A nanobody against a glycerol-3-phosphate regulon repressor

How does a binder recognize a surface where oily side chains lie among charged ones and exposed backbone? Covering the nonpolar groups releases water, but any polar group buried along with them needs a new partner. That is the problem posed by this site on the glycerol-3-phosphate regulon repressor from Alphaproteobacteria, and our binder is a nanobody of 120 residues.

Target sequence: MWSHERQQRIMDLLESNQKVSTKALSATLGVSRETIRRDLKDMEQKGVLLCVHGGAKPISSIIEPEATFAQRQEQFHDQKQAIGQLACDLIPHNSTCFIDAGTTTLAFARSLAARGNIRVITNSLEISQIINRGHNCDVLLLGGRPHSDVPATYGEMTLSEIDRFLADFAVISPTGLHQNRGATDYELHEAEVARAMMRRARACMMLCNSDKIGAESRVSICRLDEVDHLVTDTLPGGQDIILPRGTVHRANLENVTSPV

Starting nanobody: QVQLQESGGGLVQAGGSLRLSCAASGSDFEFFYPGWYRQAPGKQRELVAAITPNGRTNYANSVKGRFTISRDNAANTVYLQMNSLKPEDTAVYYCNVGSLLRGDGDQRYWGQGTQVTVSS

Co-folded model of the target and the binder:
């Protein structure tokens, strides 16, 4: 078992338990206690855990990690579809859109592809494939490096390519939207792409299901006065948000089905 | 920055029809999402009909089946066809447009209104 793989197993065990012992890790992973001690010291130096007598415990986190991309695709599917369709109905034919990588923007891309007549610049591999299949659709997939479980490109090359274009809209899916903290993402590389897209667009449209309203994450994308449009749903118990300058559009689940 | 001019109002007998027009000045009309609102004396202004840039429509329950909103992007104009008019449709009708594009100031624009009076 490679050291990196073993250290990942230690992190998984630590997330399931509040503390793990050197003895238990040695038994579970089939290596010597001294191998485990070296792993724990290395991981502590990297800042991912705290060594204690006889084992390790997690570093406290104020912010919960974001669910995986696959998990987010399954959550709130009807709401994301309704948000995506309303956003599609707002975006004029033959517009140019930056679209960042997210599950709500993925739903938007499906509606765009079904409609057709759009130009898209995206860092999402999946969105690029979906749009490319649409009638009279043009897509550019931004270069860069994969960085997470999201099938997308990130990094300095991605940012440099965004700067070369102008779009009518930047369509962004934040992790959280908070009255005082603004729009946020969990990862720095995600927030950087979203911010760069916004700087190169004539308007910013954020797609955010209502359970993310009032939530905040680790990295700022922008302040609320930089959000021109919010497209959200109408879930019961969702928090309200007031955009200083922009418009809130609420998707009705009845609009996704054929109303009588 | 955008100016709206409503027309087509007037006096009509119950059961009759009117067609309201709202002409918008400026460019980028394809980025507008227009609607028609109305306000009867002593009542709050209410949405009557709205249309997205791509032609999806939404209507107040009180006018469904009688009113039709449409748009002509080449003429920078939105229309409200009002059929089977009732005295309770009597109101000042306002055109309203929002722009999807960022501009200086308010992204929504209102017309001055056109009177519709339905007599029995």
């Amino acid at each position: 078992m490679w050291s990196h793989e073993r250290q990942q197993r230690i992190m998984d065990l630590l997330e399931s338990n509040q503390k793990v012992s050197t003895k238990a890790l040695s038994a579970t992973l089939g290596v010597s206690r001294e191998t485990i001690r070296r792993d724990l010291k290395d991981m502590e130096q990297k800042g991912v855990l705290l060594c204690v007598h006889g084992g390790a415990k997690p570093i406290s986190s104020i912010i919960e990690p974001e669910a995986t991309f696959a998990q987010r695709q399954e959550q709130f599917h009807d709401q994301k579809q309704a948000i995506g369709q309303l956003a599609c109905d707002l975006i004029p034919h033959n517009s140019t859109c930056f679209i960042d990588a997210g599950t709500t923007t993925l739903a938007f891309a499906r509606s765009l592809a079904a409609r057709g007549n759009i130009r898209v610049i995206t860092n999402s591999l999946e969105i690029s494939q979906i749009i490319n299949r649409g009638h009279n659709c043009d897509v550019l997939l931004l270069g860069g490096r994969p960085h997470s479980d999201v099938p997308a490109t990130y990094g300095e090359m991605t940012l440099s390519e965004i700067d070369r274009f102008l779009a009518d809209f930047a369509v962004i899916s934040p992790t959280g939207l908070h009255q005082n903290r603004g729009a946020t993402d969990y990862e720095l590389h995600e927030a950087e792409v979203a911010r760069a897209m916004m700087r190169r667009a004539r308007a910013c449209m954020m797609l955010c299901n209502s359970d993310k309203i009032g939530a905040e994450s680790r990295v700022s994308i922008c302040r609320l006065d930089e959000v021109d449009h919010l497209v959200t749903d109408t879930l019961p118990g969702g928090q309200d948000i007031i955009l200083p300058r922009g418009t809130v559009h609420r998707a009705n689940l009845e609009n996704v089905t054929s109303p009588v | 920055q955008v100016q709206l001019q409503e027309s087509g109002g007037g006096l009509v007998q119950a059961g009759g029809s009117l067609r309201l027009s709202c002409a918008a000045s400026g460019s980028d009309f394809e980025f507008f999402y227009p609607g028609w609102y109305r306000q009867a004396p002593g009542k709050q202004r209410e949405l009557v009909a709205a249309i997205t840039p791509n032609g999806r429509t939404n209507y107040a329950n009180s006018v469904k089946g009688r009113f039709t909103i449409s748009r002509d992007n080449a003429a920078n104009t939105v229309y409200l066809q009002m059929n089977s008019l009732k005295p309770e449709d009597t109101a000042v009708y306002y055109c309203n447009v929002g722009s999807l594009l960022r501009g200086d100031g308010d992204q929504r624009y209102w017309g001055q209104g056109t009177q519709v009076t339905v007599s029995s």

The structures are computer models, and every verdict on binding comes from calculation rather than experiment. Residues are numbered sequentially along each chain, not by an antibody scheme.

At the outset, the nanobody's Phe31, Pro53 and Leu100 cover a nonpolar patch formed by the target's Leu90, Pro92 and Phe169. Its CDR2 loop makes polar contacts around the target's Asp89, while CDR1 and CDR3 meet at the target's Arg202. We compare each variant with the reference, the best design so far, beginning with the starting nanobody.

1. Y33F in CDR1 and R102K in CDR3 together are predicted to impair binding. In the reference, Tyr33 only grazes the target's His229, Thr247 and His249, whereas Arg102 forms a salt bridge with target Asp228 and a backbone hydrogen bond with Arg202. The variant cannot be placed reliably. Lysine keeps the charge but lacks arginine's flat guanidinium group, and phenylalanine lacks tyrosine's hydroxyl, so either loss could matter.

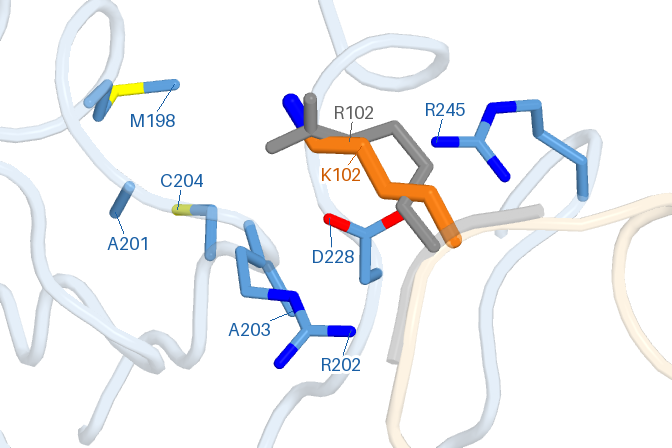
R102K near target Arg202, Asp228 and Arg245, with the old side chain gray, the new one orange and target residues blue, as in all close-ups. In every panel, a dashed line is a polar contact in that particular model; the text follows the consensus of the predictions, so the two can differ.

2. With P53L in CDR2, predicted affinity is much lower. The nanobody's Pro53 rests against the target's Leu90 and Pro92, and with leucine the model finds no trustworthy pose. Both side chains are nonpolar, so the likely issue is shape: proline is compact, and its ring restrains the backbone.

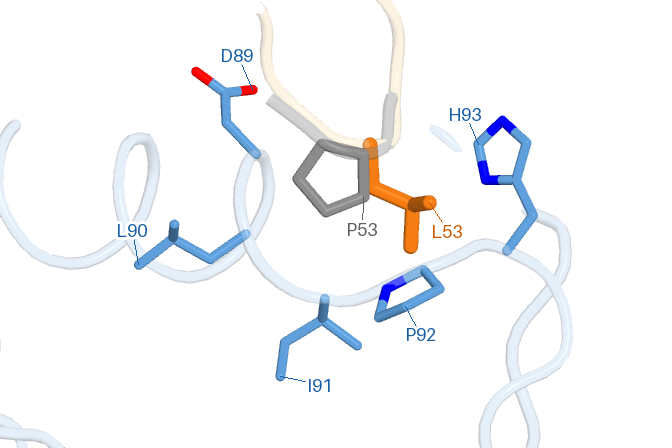
P53L near target Leu90 and Pro92, with the variant laid onto the reference pose.

3. L100H in CDR3 gives a far poorer predicted binder. Leu100 lies against the target's Leu90, Pro92, Phe169 and His229, and its backbone hydrogen-bonds to His229. The variant has no dependable pose to inspect, but a flat, polar imidazole is plausibly a poor match for these largely nonpolar surroundings.

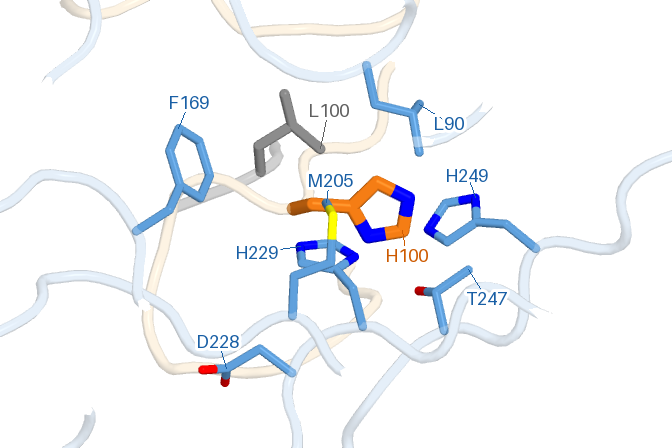
L100H near target Leu90, Phe169 and His229, with the variant laid onto the reference pose.

4. Predicted affinity decreases sharply with F31V in CDR1. The ring of Phe31 covers the target's Pro92, Asp168 and Phe169; with valine, the nanobody's placement becomes uncertain. Valine is hydrophobic too, but it probably has too little reach and surface to stand in for the ring.

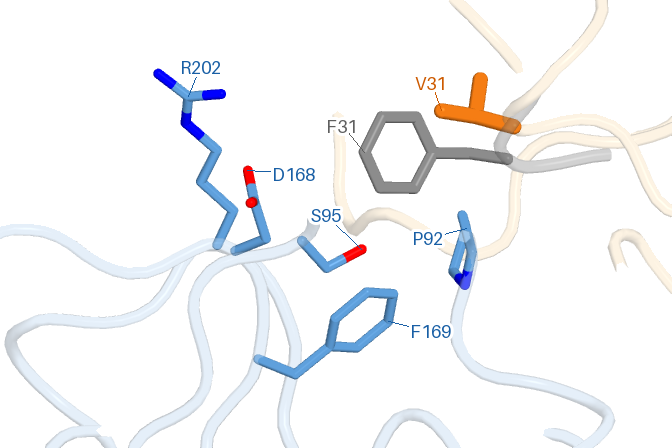
F31V beside target Pro92, Asp168 and Phe169.

5. For N54R in CDR2, predicted binding is much weaker. Asn54 hydrogen-bonds to the target backbone at Cys88, Asp89, Ile91 and His93, and the variant yields no convincing pose. Although arginine is a good hydrogen-bond donor, it may simply be too long for a position so close to the target's main chain.

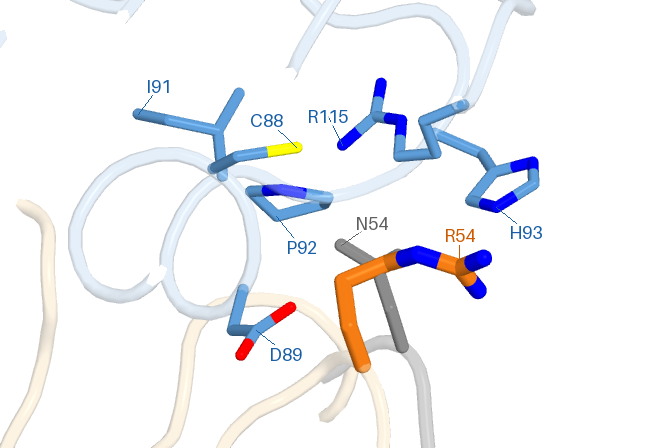
N54R beside target Cys88, Asp89, Ile91 and His93.

6. L101I in CDR3 leaves predicted affinity about the same. Leu101 leans on the target's Arg202, and isoleucine does likewise while also reaching Phe169. Elsewhere, the nanobody's Asp106 gains a salt bridge with target Arg245. Notice that added contacts need not add up to a better design. We keep leucine.

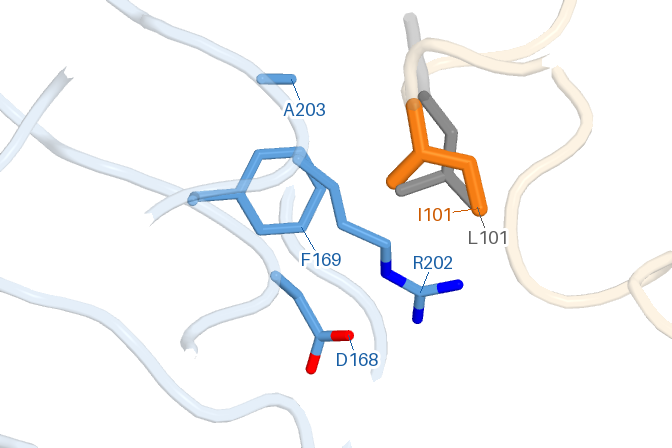
L101I near target Phe169 and Arg202.

7. P53A is predicted to impair binding severely. Alanine takes away the ring that meets the target's Leu90 and Pro92, and no reliable pose emerges. Since a larger and a smaller side chain fare alike, we can infer that proline's particular shape, or its hold on the CDR2 backbone, is what counts.

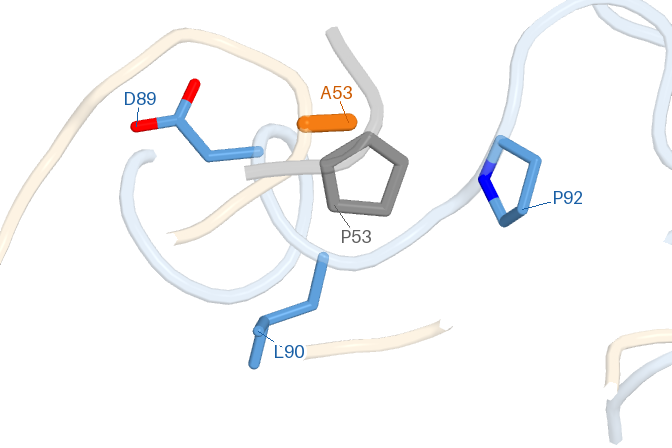
P53A near target Asp89, Leu90 and Pro92.

8. With L100R, predicted affinity is far lower. A long, charged side chain replaces the leucine that sits among the target's Leu90, Pro92, Phe169 and His229, and the complex can no longer be modelled with confidence. Together with histidine, this suggests that the spot needs a nonpolar side chain of about leucine's size. So far, the starting nanobody remains the reference.

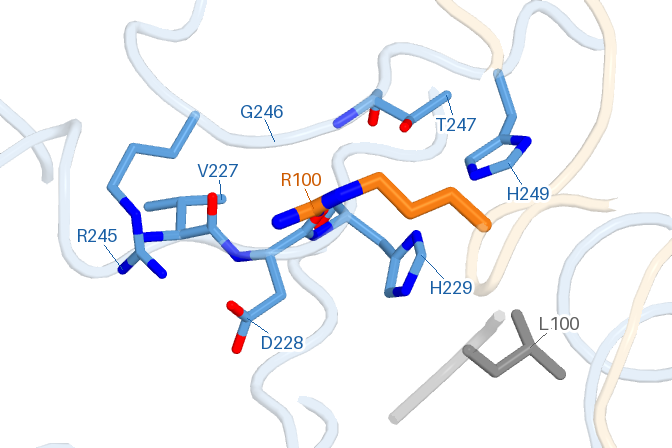
L100R near target Asp228, His229 and Thr247, with the variant laid onto the reference pose.

9. D28E in CDR1 makes a far better predicted binder. Both acids form a salt bridge with the target's Arg202, but glutamate is one methylene longer. The nanobody's Tyr33 now lies against target Leu90 and its Leu101 against Phe169, while its Leu100 loses touch with Pro92. Perhaps the extra reach preserves the charge pair while letting the loops settle more comfortably, though the contacts alone do not explain so large a gain. This variant becomes the reference.

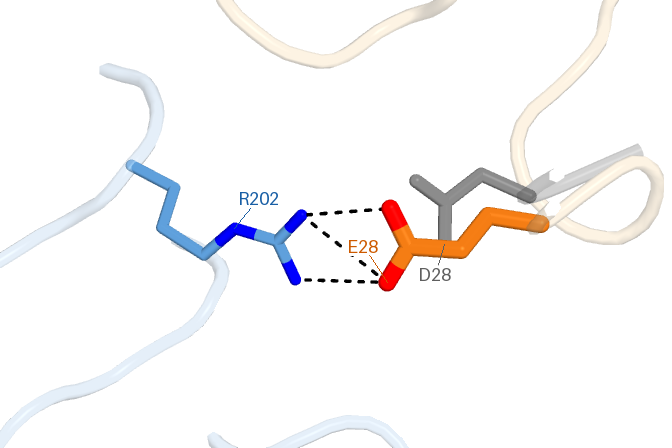
D28E beside target Arg202.

10. Predicted binding is essentially unchanged by R56S in CDR2. Arg56 forms a salt bridge with Asp89, on a target helix; serine stays in contact and offers a hydrogen bond instead. The nanobody's Asn54 also gains contact and a hydrogen bond with target His93. These may offset the lost charge pair, or that pair may be worth little, as is common near solvent. Arginine stays.

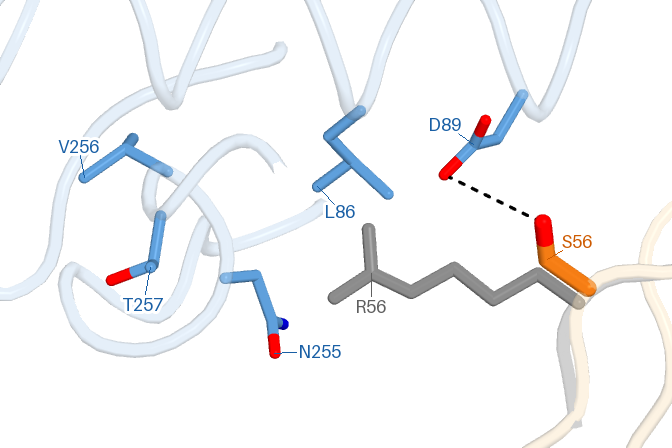
R56S near target Leu86 and Asp89.

11. Predicted affinity increases when N54G in CDR2 is combined with G103T in CDR3. Asn54, by now hydrogen-bonded to the target backbone at Cys88, Asp89 and Ile91, gives way to a glycine that bonds to Asp89 backbone to backbone. Position 103 only brushes target Arg245, before and after. Glycine may ease the close approach of CDR2, and threonine may steady CDR3, but we cannot divide the credit. Both replacements enter the reference.

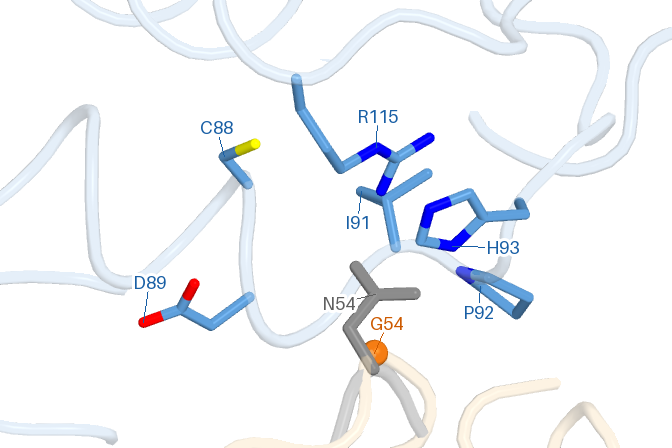
N54G near target Cys88, Asp89 and Ile91.

12. T52K in CDR2 produces a much poorer predicted binder. Thr52 hydrogen-bonds to the backbone of the target's Asp89, and with lysine there is no credible pose. An acid nearby might seem to invite a positive charge, but the interaction here is with the main chain, which probably suits a short hydroxyl-bearing side chain better.

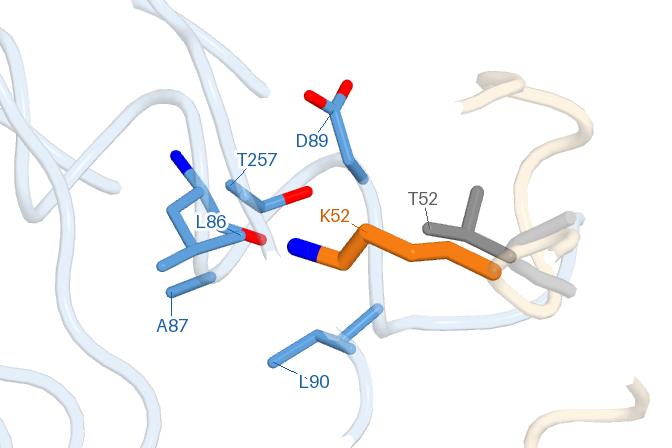
T52K near target Asp89 and Leu90, with the variant laid onto the reference pose.

13. With T103I, predicted binding is weaker. Thr103 makes only glancing contact with the target's Arg245, and isoleucine has no consistent partner. Next door, the nanobody's Arg102 loses its backbone hydrogen bond with target Arg202. The effect may therefore be indirect, with the bulkier, nonpolar residue altering how CDR3 sits. We retain threonine.

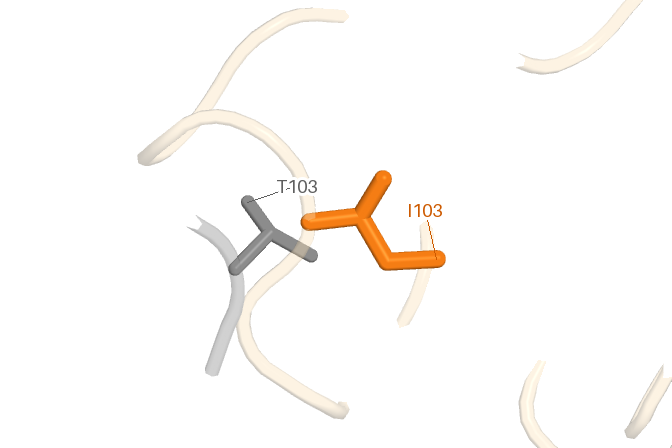
T103I, with no target residue close enough to be drawn.

14. Q107N in CDR3 makes little difference to predicted affinity. Glutamine and the shorter asparagine both just skim the target's Arg245, so in this setting the amide seems to contribute little directly. The reference keeps glutamine.

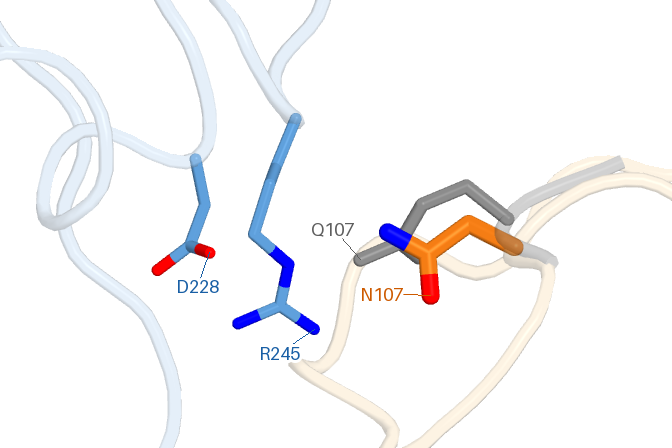
Q107N near target Asp228 and Arg245.

15. G98L in CDR3 is predicted to improve binding. Gly98 has no lasting contact with the target, whereas leucine reaches Thr247 on a target strand. The nanobody's Arg102 also gains a hydrogen bond to the backbone of target Asp225. Leucine plausibly fills unused space and makes the loop less flexible. We carry it into the reference.

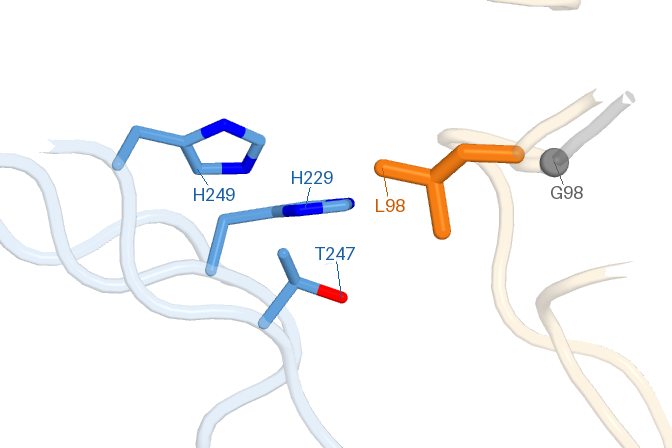
G98L near target His229, Thr247 and His249.

16. Q107N, now made alongside Leu98, leaves predicted affinity far lower. Gln107 lightly touches the target's Asp228 and Arg245, but the variant adopts a different pose, with Asn107 just reaching Leu90 and Pro92. Such faint contacts explain neither the shift nor the loss. Evidently a replacement that looks neutral in one background need not be so in another, and glutamine stays.

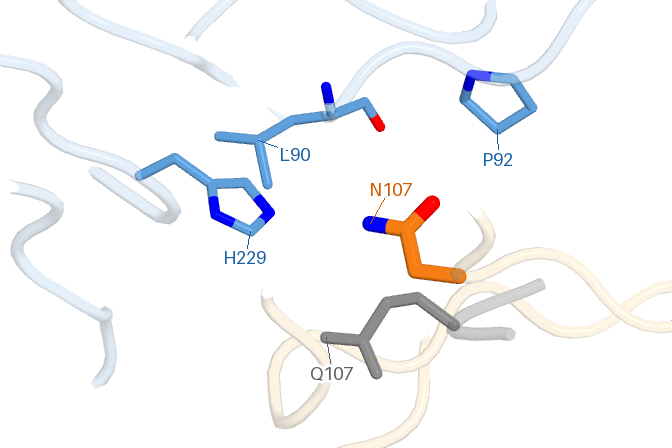
Q107N near target Leu90, Pro92 and His229, with the old binder laid onto the new pose.

The best design overall is variant 15, carrying D28E, N54G, G98L and G103T. Its predicted binding is far stronger than that of the starting nanobody, and its interface is modelled with confidence.

Final nanobody: QVQLQESGGGLVQAGGSLRLSCAASGSEFEFFYPGWYRQAPGKQRELVAAITPGGRTNYANSVKGRFTISRDNAANTVYLQMNSLKPEDTAVYYCNVLSLLRTDGDQRYWGQGTQVTVSS

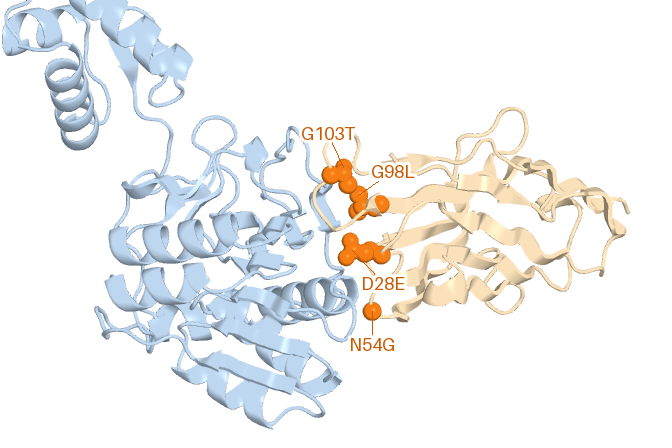
The final complex, with the target pale blue, the nanobody pale orange and the side chains that differ from the start as orange spheres.

So what does this target want? The predictions favor closely fitted nonpolar side chains over its Leu90, Pro92 and Phe169: the binder's aromatic Phe31, compact Pro53 and aliphatic Leu100, with Leu98 extending the contact to target Thr247. At binder position 101, leucine and isoleucine serve about equally.

Around that center, they favor glutamate at binder position 28 to pair with the target's Arg202. Binder Arg102 pairs with target Asp228, although it also lies near the like charge of Arg245 and was never replaced alone. Against the target backbone at Asp89, they favor small binder residues, Thr52 and Gly54, with the glycine's benefit seen only together with Thr103. Binder position 56 accepts either arginine or serine.

What they disfavor is a long, positive side chain at binder position 52 or 54, a polar one at 100, a small one at 31, and the loss of proline at 53. Even at the binder's edge, they prefer threonine to isoleucine at 103 and, once Leu98 is present, glutamine to asparagine at 107.